Substitutions in a minibinder against a Kangiella AMP-binding enzyme family protein

The target is an AMP-binding enzyme family protein from Kangiella.

Target sequence: MNFPEIISQNVNDHQLELELLINPELDAFAGHFDQFPIIPGVVQISWALHFFSSLLANQSEASSTRQVSSIKTLKFQHVITPNSRVKLDLSFDDSKQMLAFRFYNSQHQYSSGKILLTHDESQS

Starting binder sequence: MTFEEYFELFREILGLKEISKETREELTYIVAKLPPKDAIDYNYDLIVDGNDLTVIEYISEDFYNQ

Predicted starting complex, target first:
Amino acid sequence: MNFPEIISQNVNDHQLELELLINPELDAFAGHFDQFPIIPGVVQISWALHFFSSLLANQSEASSTRQVSSIKTLKFQHVITPNSRVKLDLSFDDSKQMLAFRFYNSQHQYSSGKILLTHDESQS
Amino acid sequence: MTFEEYFELFREILGLKEISKETREELTYIVAKLPPKDAIDYNYDLIVDGNDLTVIEYISEDFYNQ
Repeated sequence: MNFPEIISQNVNDHQLELELLINPELDAFAGHFDQFPIIPGVVQISWALHFFSSLLANQSEASSTRQVSSIKTLKFQHVITPNSRVKLDLSFDDSKQMLAFRFYNSQHQYSSGKILLTHDESQS
Repeated sequence: MTFEEYFELFREILGLKEISKETREELTYIVAKLPPKDAIDYNYDLIVDGNDLTVIEYISEDFYNQ
């Protein structure tokens, strides 16, 4: 199991709001601390990119041609543990080619960041 | 996931050919995602330039709002 369970989703033009259940069976927990399982930060970044590609940018265009050029203002403020209910907000600024993500719920801010994307074949 | 798998995932996300030993040490906090014990939140900028990765660690805006 590589991705959390989607409990609900709400998609707008350039925004995606997800509610996720962090199943204890996720591969990300295996070996990432036997007595204190947490979701690694790199996995959180990969989830944001995955959901962006599959749910927000997936329309008629070749969204798979984008490449990360930088990640700015990357924060990890609270660990994500098994059985957490976590919201993910994704917002894409088309002019800047920038994906903003935030993992949070009513109790915690887990992580956030701004991912600058470019097209693999270069020219915009 | 093993530590090697975490660093390989980072390498794939950032489009790098490899991650140097020194850069792996800088990325350990991001891999582990354990906040500092003193609760000071850090921001990270990860900047890719060809096959080079620059990691910049700095105090977050939330620190100034304490």

All structures and binding effects here come from computer modelling, and none is measured.

Round 1. Together, F10L and I30Q are predicted to be deleterious relative to the starting binder, the first reference. In binder helix 1, L10 keeps phenylalanine's contact with target V42. In helix 2, Q30 loses isoleucine's packing against target L74 and F76 and its backbone hydrogen bond with target G41. Both substitutions remove nonpolar surface, so either may contribute.

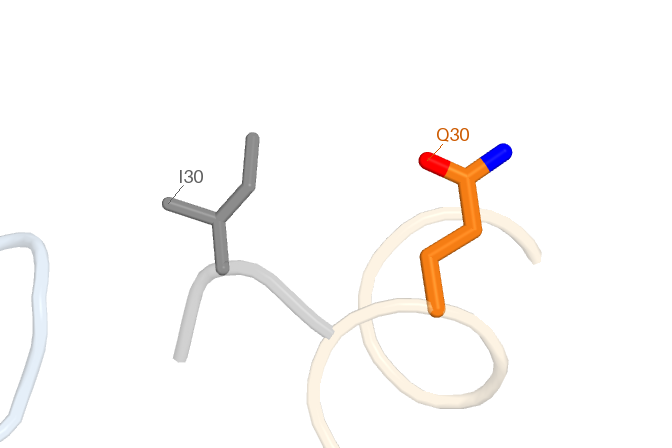
I30Q, with no target residue close enough to draw; close-ups show old side chains in gray, new ones in orange and target residues in blue. Dashes in these pictures mark polar contacts in a single prediction; the text follows the consensus of the predictions, so the two can differ.

Round 2. M1K, G15N and Y58T are computed to be strongly unfavorable. In the reference, binder M1 shares a backbone hydrogen bond with target A30, while G15 and Y58 only graze target Q67 and T73, respectively. The variant cannot be placed reliably, leaving the cause open.

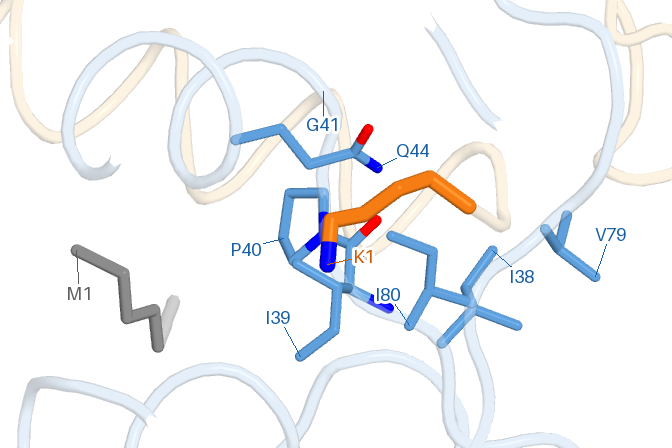
M1K near target I38, P40, G41 and V79.

Round 3. N43V alone is predicted to be highly deleterious. N43, in binder strand 1, rests against target K75. The variant's contacts are uncertain, but this site beside a lysine may need a polar side chain or tolerate valine's branching poorly.

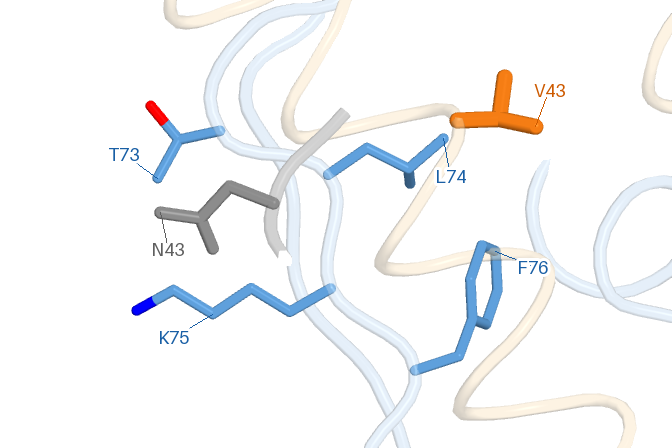
N43V with target T73, L74, K75 and F76.

Round 4. Combining L9K, L14V and D41I is computed to be very unfavorable. Binder L9 lies against target V42, V43 and S46, L14 brushes target V68 and I71, and D41 has no lasting partner. No dependable complex emerges. A charge beside the target's valines is a plausible cause, though it is not isolated.

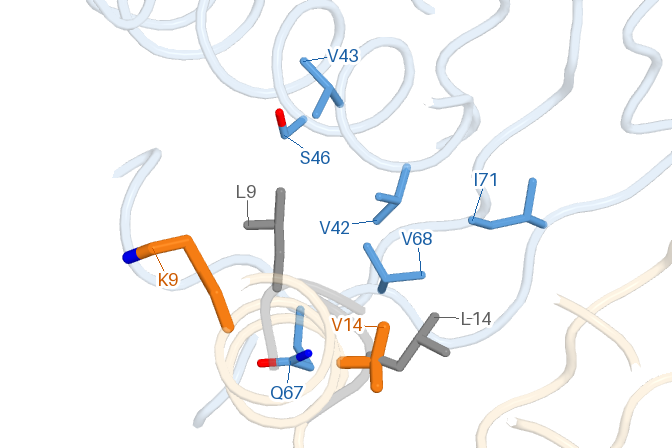
L9K and L14V with target V42, V43, S46, V68 and I71.

Round 5. F10R, K33R and L46F are predicted to be severely deleterious. Beforehand, binder F10 meets target V42, K33 skims target I38, and L46 pairs its backbone with target I71. The new arrangement is unresolved; charge at binder position 10 or extra bulk at 46 could be responsible.

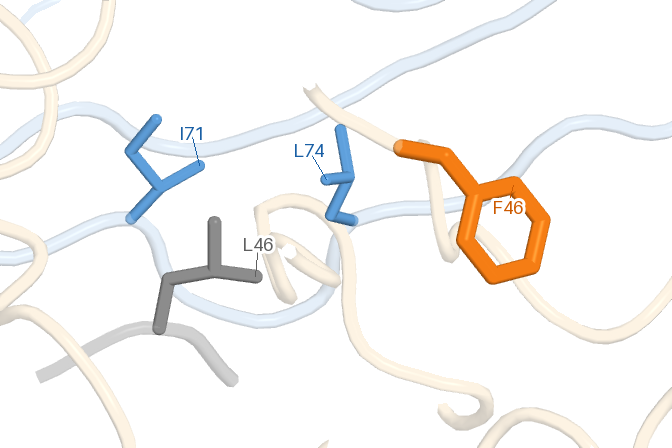
L46F beside target I71 and L74.

Round 6. The pair S60D and F63Y is computed to be favorable, and both enter the reference. Neither original residue consistently reaches the target, nor does Y63. Binder D60 now just reaches target K75, suggesting charge attraction, although an indirect effect of Y63 remains possible.

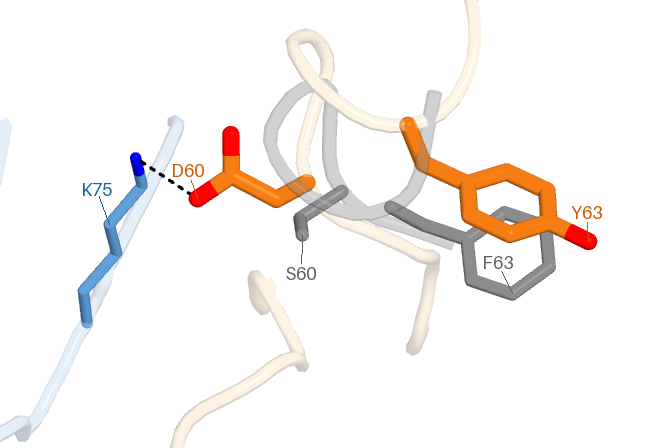
F63Y and S60D with target K75.

Round 7. A variant with I13T, Y44M and D45F is predicted to be strongly deleterious. In the reference, binder I13 touches target S46. Binder Y44 pairs its backbone with target T73 and L74, while D45 lies against target K72 and hydrogen-bonds to the target T73 backbone. Disrupted strand pairing is one possibility, but there is no trustworthy new geometry to check.

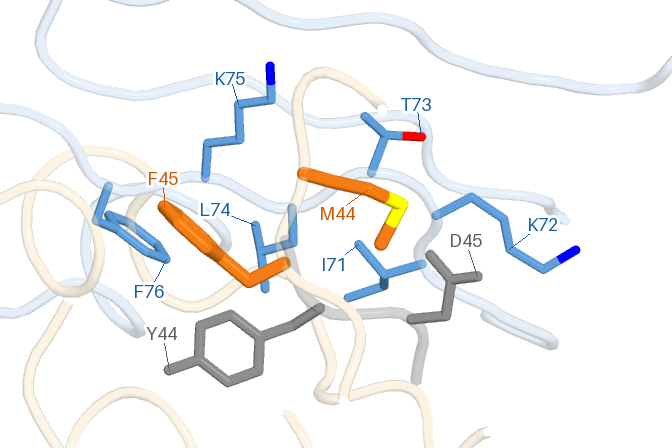
Y44M and D45F along target I71 through F76.

Round 8. On its own, F10L is computed to be unfavorable. Phenylalanine reaches target V42 and I45, whereas leucine keeps only the valine. The binder shifts: M1 and L9 gain packing, but Y6 and Y44 lose hydrogen bonds to target A28 and T73, respectively. In this background, the ring seems to help seat helix 1.

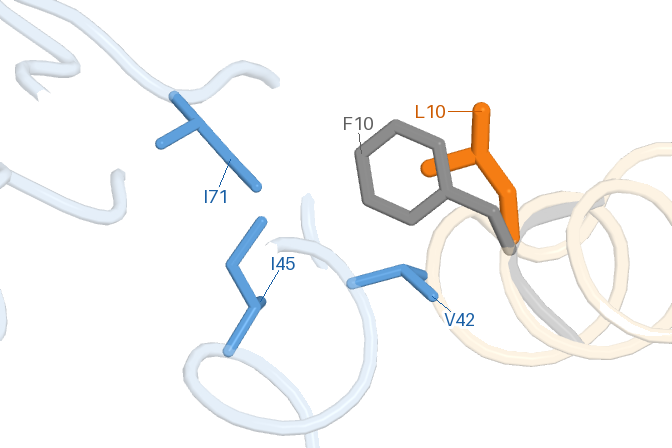
F10L with target V42, I45 and I71.

Round 9. L34M, K37G and N43A are predicted to be highly deleterious. Binder L34 originally contacts target F76 and the backbone of target G41, K37 has no stable partner, and N43 meets target K75. The variant's placement is doubtful. Losing N43 echoes round 3, though the other substitutions may contribute.

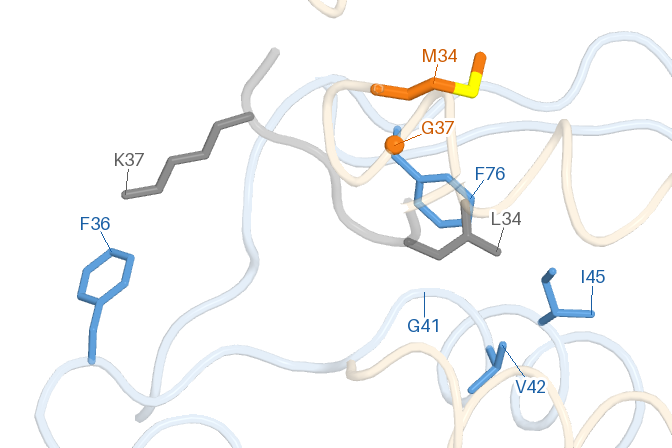
L34M and K37G near target F36, G41, V42, I45 and F76.

Round 10. The set M1Q, L9M and Y58F is predicted to be neutral and is not kept. Binder Q1 preserves the backbone hydrogen bond with target A30, M9 trades target S46 for V42 and V43, and F58 gives up a marginal contact with target T73. Methionine appears to supply adequate nonpolar packing at binder position 9.

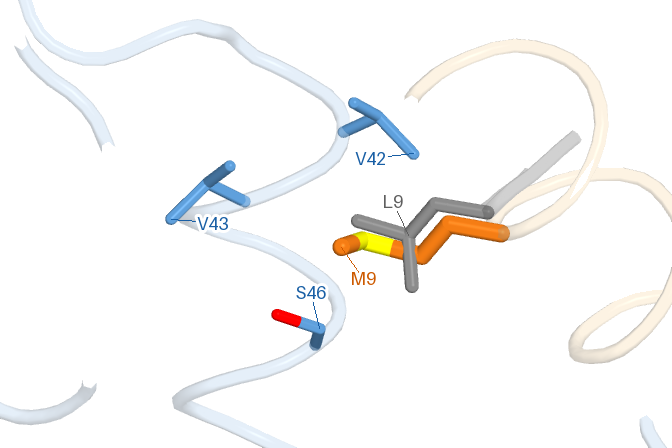
L9M with target V42, V43 and S46.

Round 11. M1L, Y6W and F10G are computed to be roughly neutral, so the reference stands. Binder G10 retains little of phenylalanine's packing, and W6 loses tyrosine's hydrogen bond to target A28 while lying against target A28, H32 and P40. Binder L1 adds packing and a backbone hydrogen bond with target D27, so gains may offset losses.

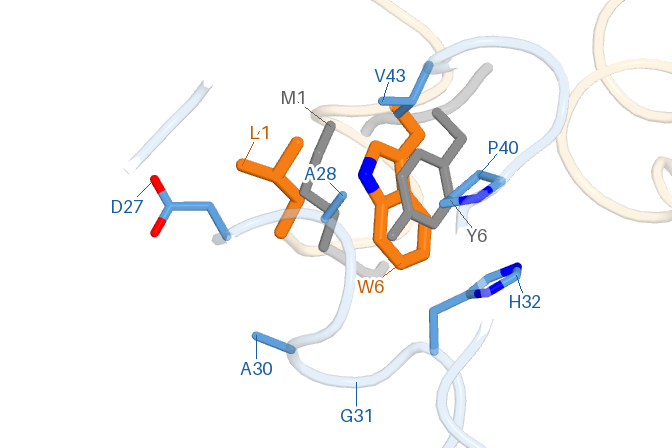
Y6W and M1L with target D27, A28, A30, H32 and P40.

Round 12. I13W is predicted to be deleterious. The tryptophan leaves target S46 for L49 and forms a backbone hydrogen bond with target V68. However, binder M1 and Y44 lose their backbone bonds to target A30 and T73, respectively. Accommodating the large ring may disturb the wider interface.

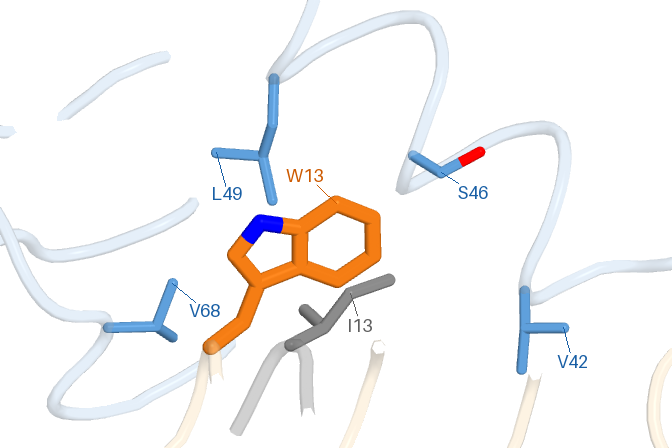
I13W among target V42, S46, L49 and V68.

Round 13. Y6N is computed to be strongly favorable and joins the reference. Asparagine still touches target P40 and V42 but gives up target H32, V43 and the hydrogen bond to target A28. Binder M1 now bonds to that backbone and packs against target A28 and V43. The smaller side chain may let the binder's N-terminus settle closer.

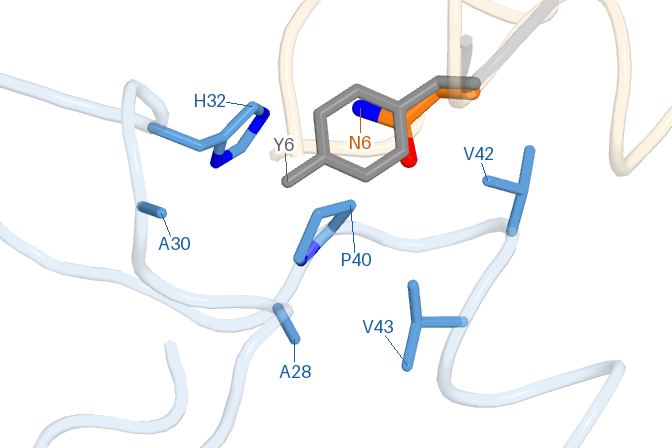
Y6N with target A28, H32, P40, V42 and V43.

Round 14. V31Y, in binder helix 2, is predicted to be severely deleterious. Valine contacts target V42; tyrosine instead meets target H32, F33 and P40, hydrogen-bonding to the histidine. Binder I13 and N43 gain contacts, but F10 loses target I45 and I71, and L14 loses target V68. The added bulk may pry helix 1 from its seat.

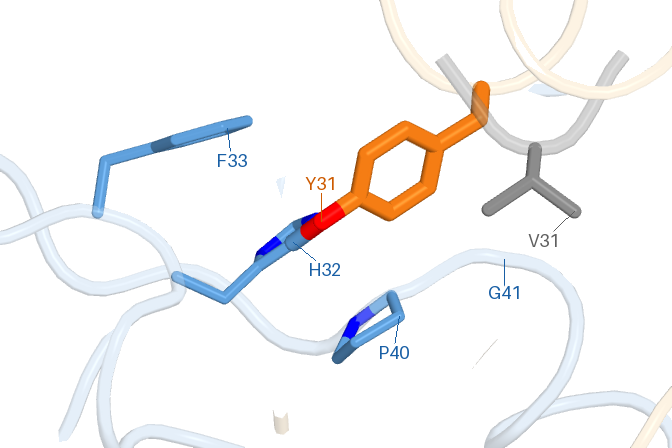
V31Y with target H32, F33, P40 and G41.

Round 15. The binder loop substitution P36S is predicted to be neutral and is set aside. Serine drops proline's contacts with target F76 and V79, while binder P35 picks up target P40, perhaps compensating.

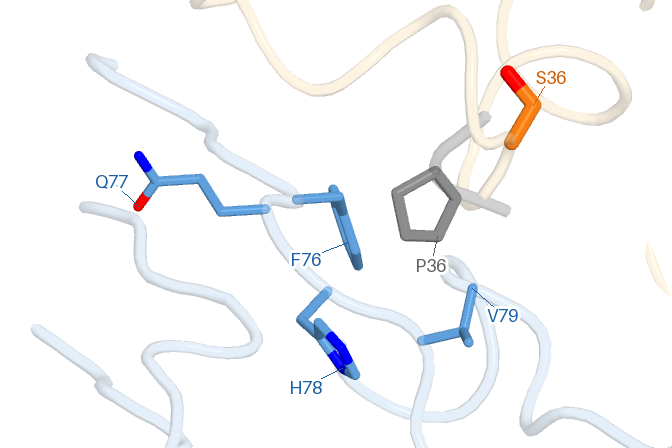
P36S near target F76, Q77, H78 and V79.

Round 16. P36H with L46Y is computed to be very unfavorable. Binder H36 loses target F76 and V79, a loss tolerated in round 15. Binder Y46 keeps target I71 and adds target L74, but Y44 stops packing against that leucine and L14 loses target V68. Crowding by tyrosine is plausible, though histidine may also matter.

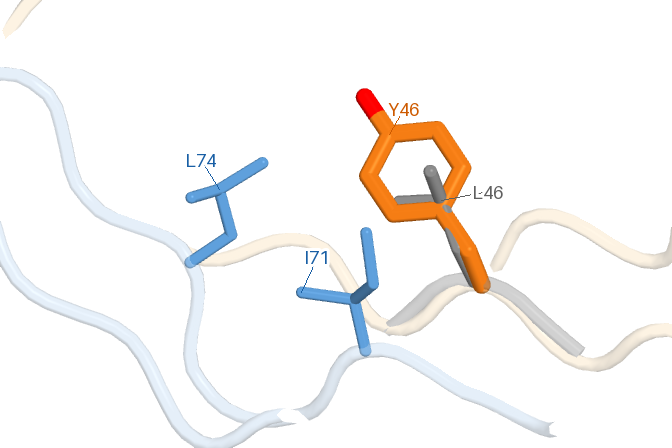
L46Y beside target I71 and L74.

Round 17. Jointly, F10L, P36S and D41G are predicted to be beneficial and are kept. Binder L10 holds target V42 but loses target I45 and I71, S36 releases target F76 and V79, and position 41 still lacks a steady partner. Binder I13 gains target L49, P35 gains target P40, and N43 moves its packing from target K75 to T73. These exchanges do not clearly explain the result. Since neither F10L nor P36S helps alone in earlier rounds, glycine's loop flexibility or the N6 background may matter.

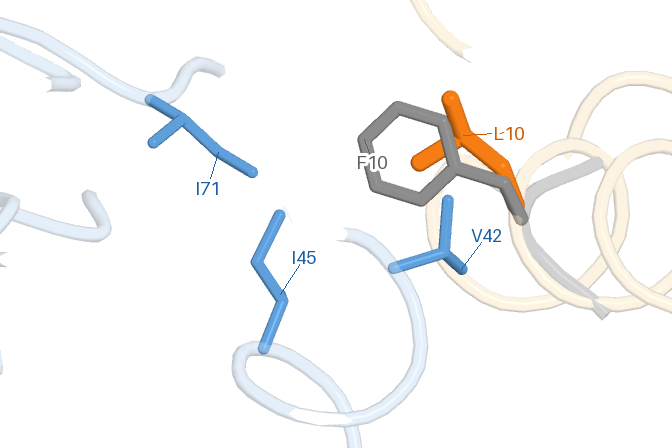
F10L with target V42, I45 and I71.

The best design is the round 17 variant, carrying Y6N, F10L, P36S, D41G, S60D and F63Y. It is computed to be far more favorable than the start, with a confidently modelled interface.

Final binder sequence: MTFEENFELLREILGLKEISKETREELTYIVAKLPSKDAIGYNYDLIVDGNDLTVIEYIDEDYYNQ

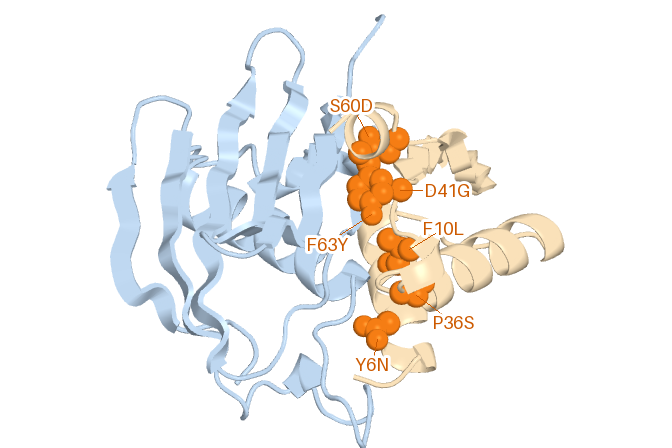
The final complex, with the target pale blue, the binder pale orange and side chains that differ from the start as orange spheres.

The predictions favor a binder that combines strand pairing with nonpolar packing. Binder Y44, L46 and V48 make backbone hydrogen bonds along target S69, I71, T73 and L74. Polar or acidic side chains suit the nearby lysines: binder D45 lies against target K72, while N43 hydrogen-bonds and D60 forms a salt bridge with target K75.

Medium-sized nonpolar residues at binder positions 9, 10, 13 and 14 cover target V42, V43, S46, L49 and V68, although the preferred size at 10 appears to depend on context. Binder L34 and P35 cover target P40, L74, F76 and V79. Compact asparagine is favored at binder position 6, apparently leaving room for the M1 backbone to meet target D27, A28 and A30.

The predictions disfavor valine at binder position 43 and large aromatics at 13 and 31, even where those rings add contacts. Aromatics at 46 and positive charges at 9 or 10 also look best avoided, though that evidence comes only from combined substitutions.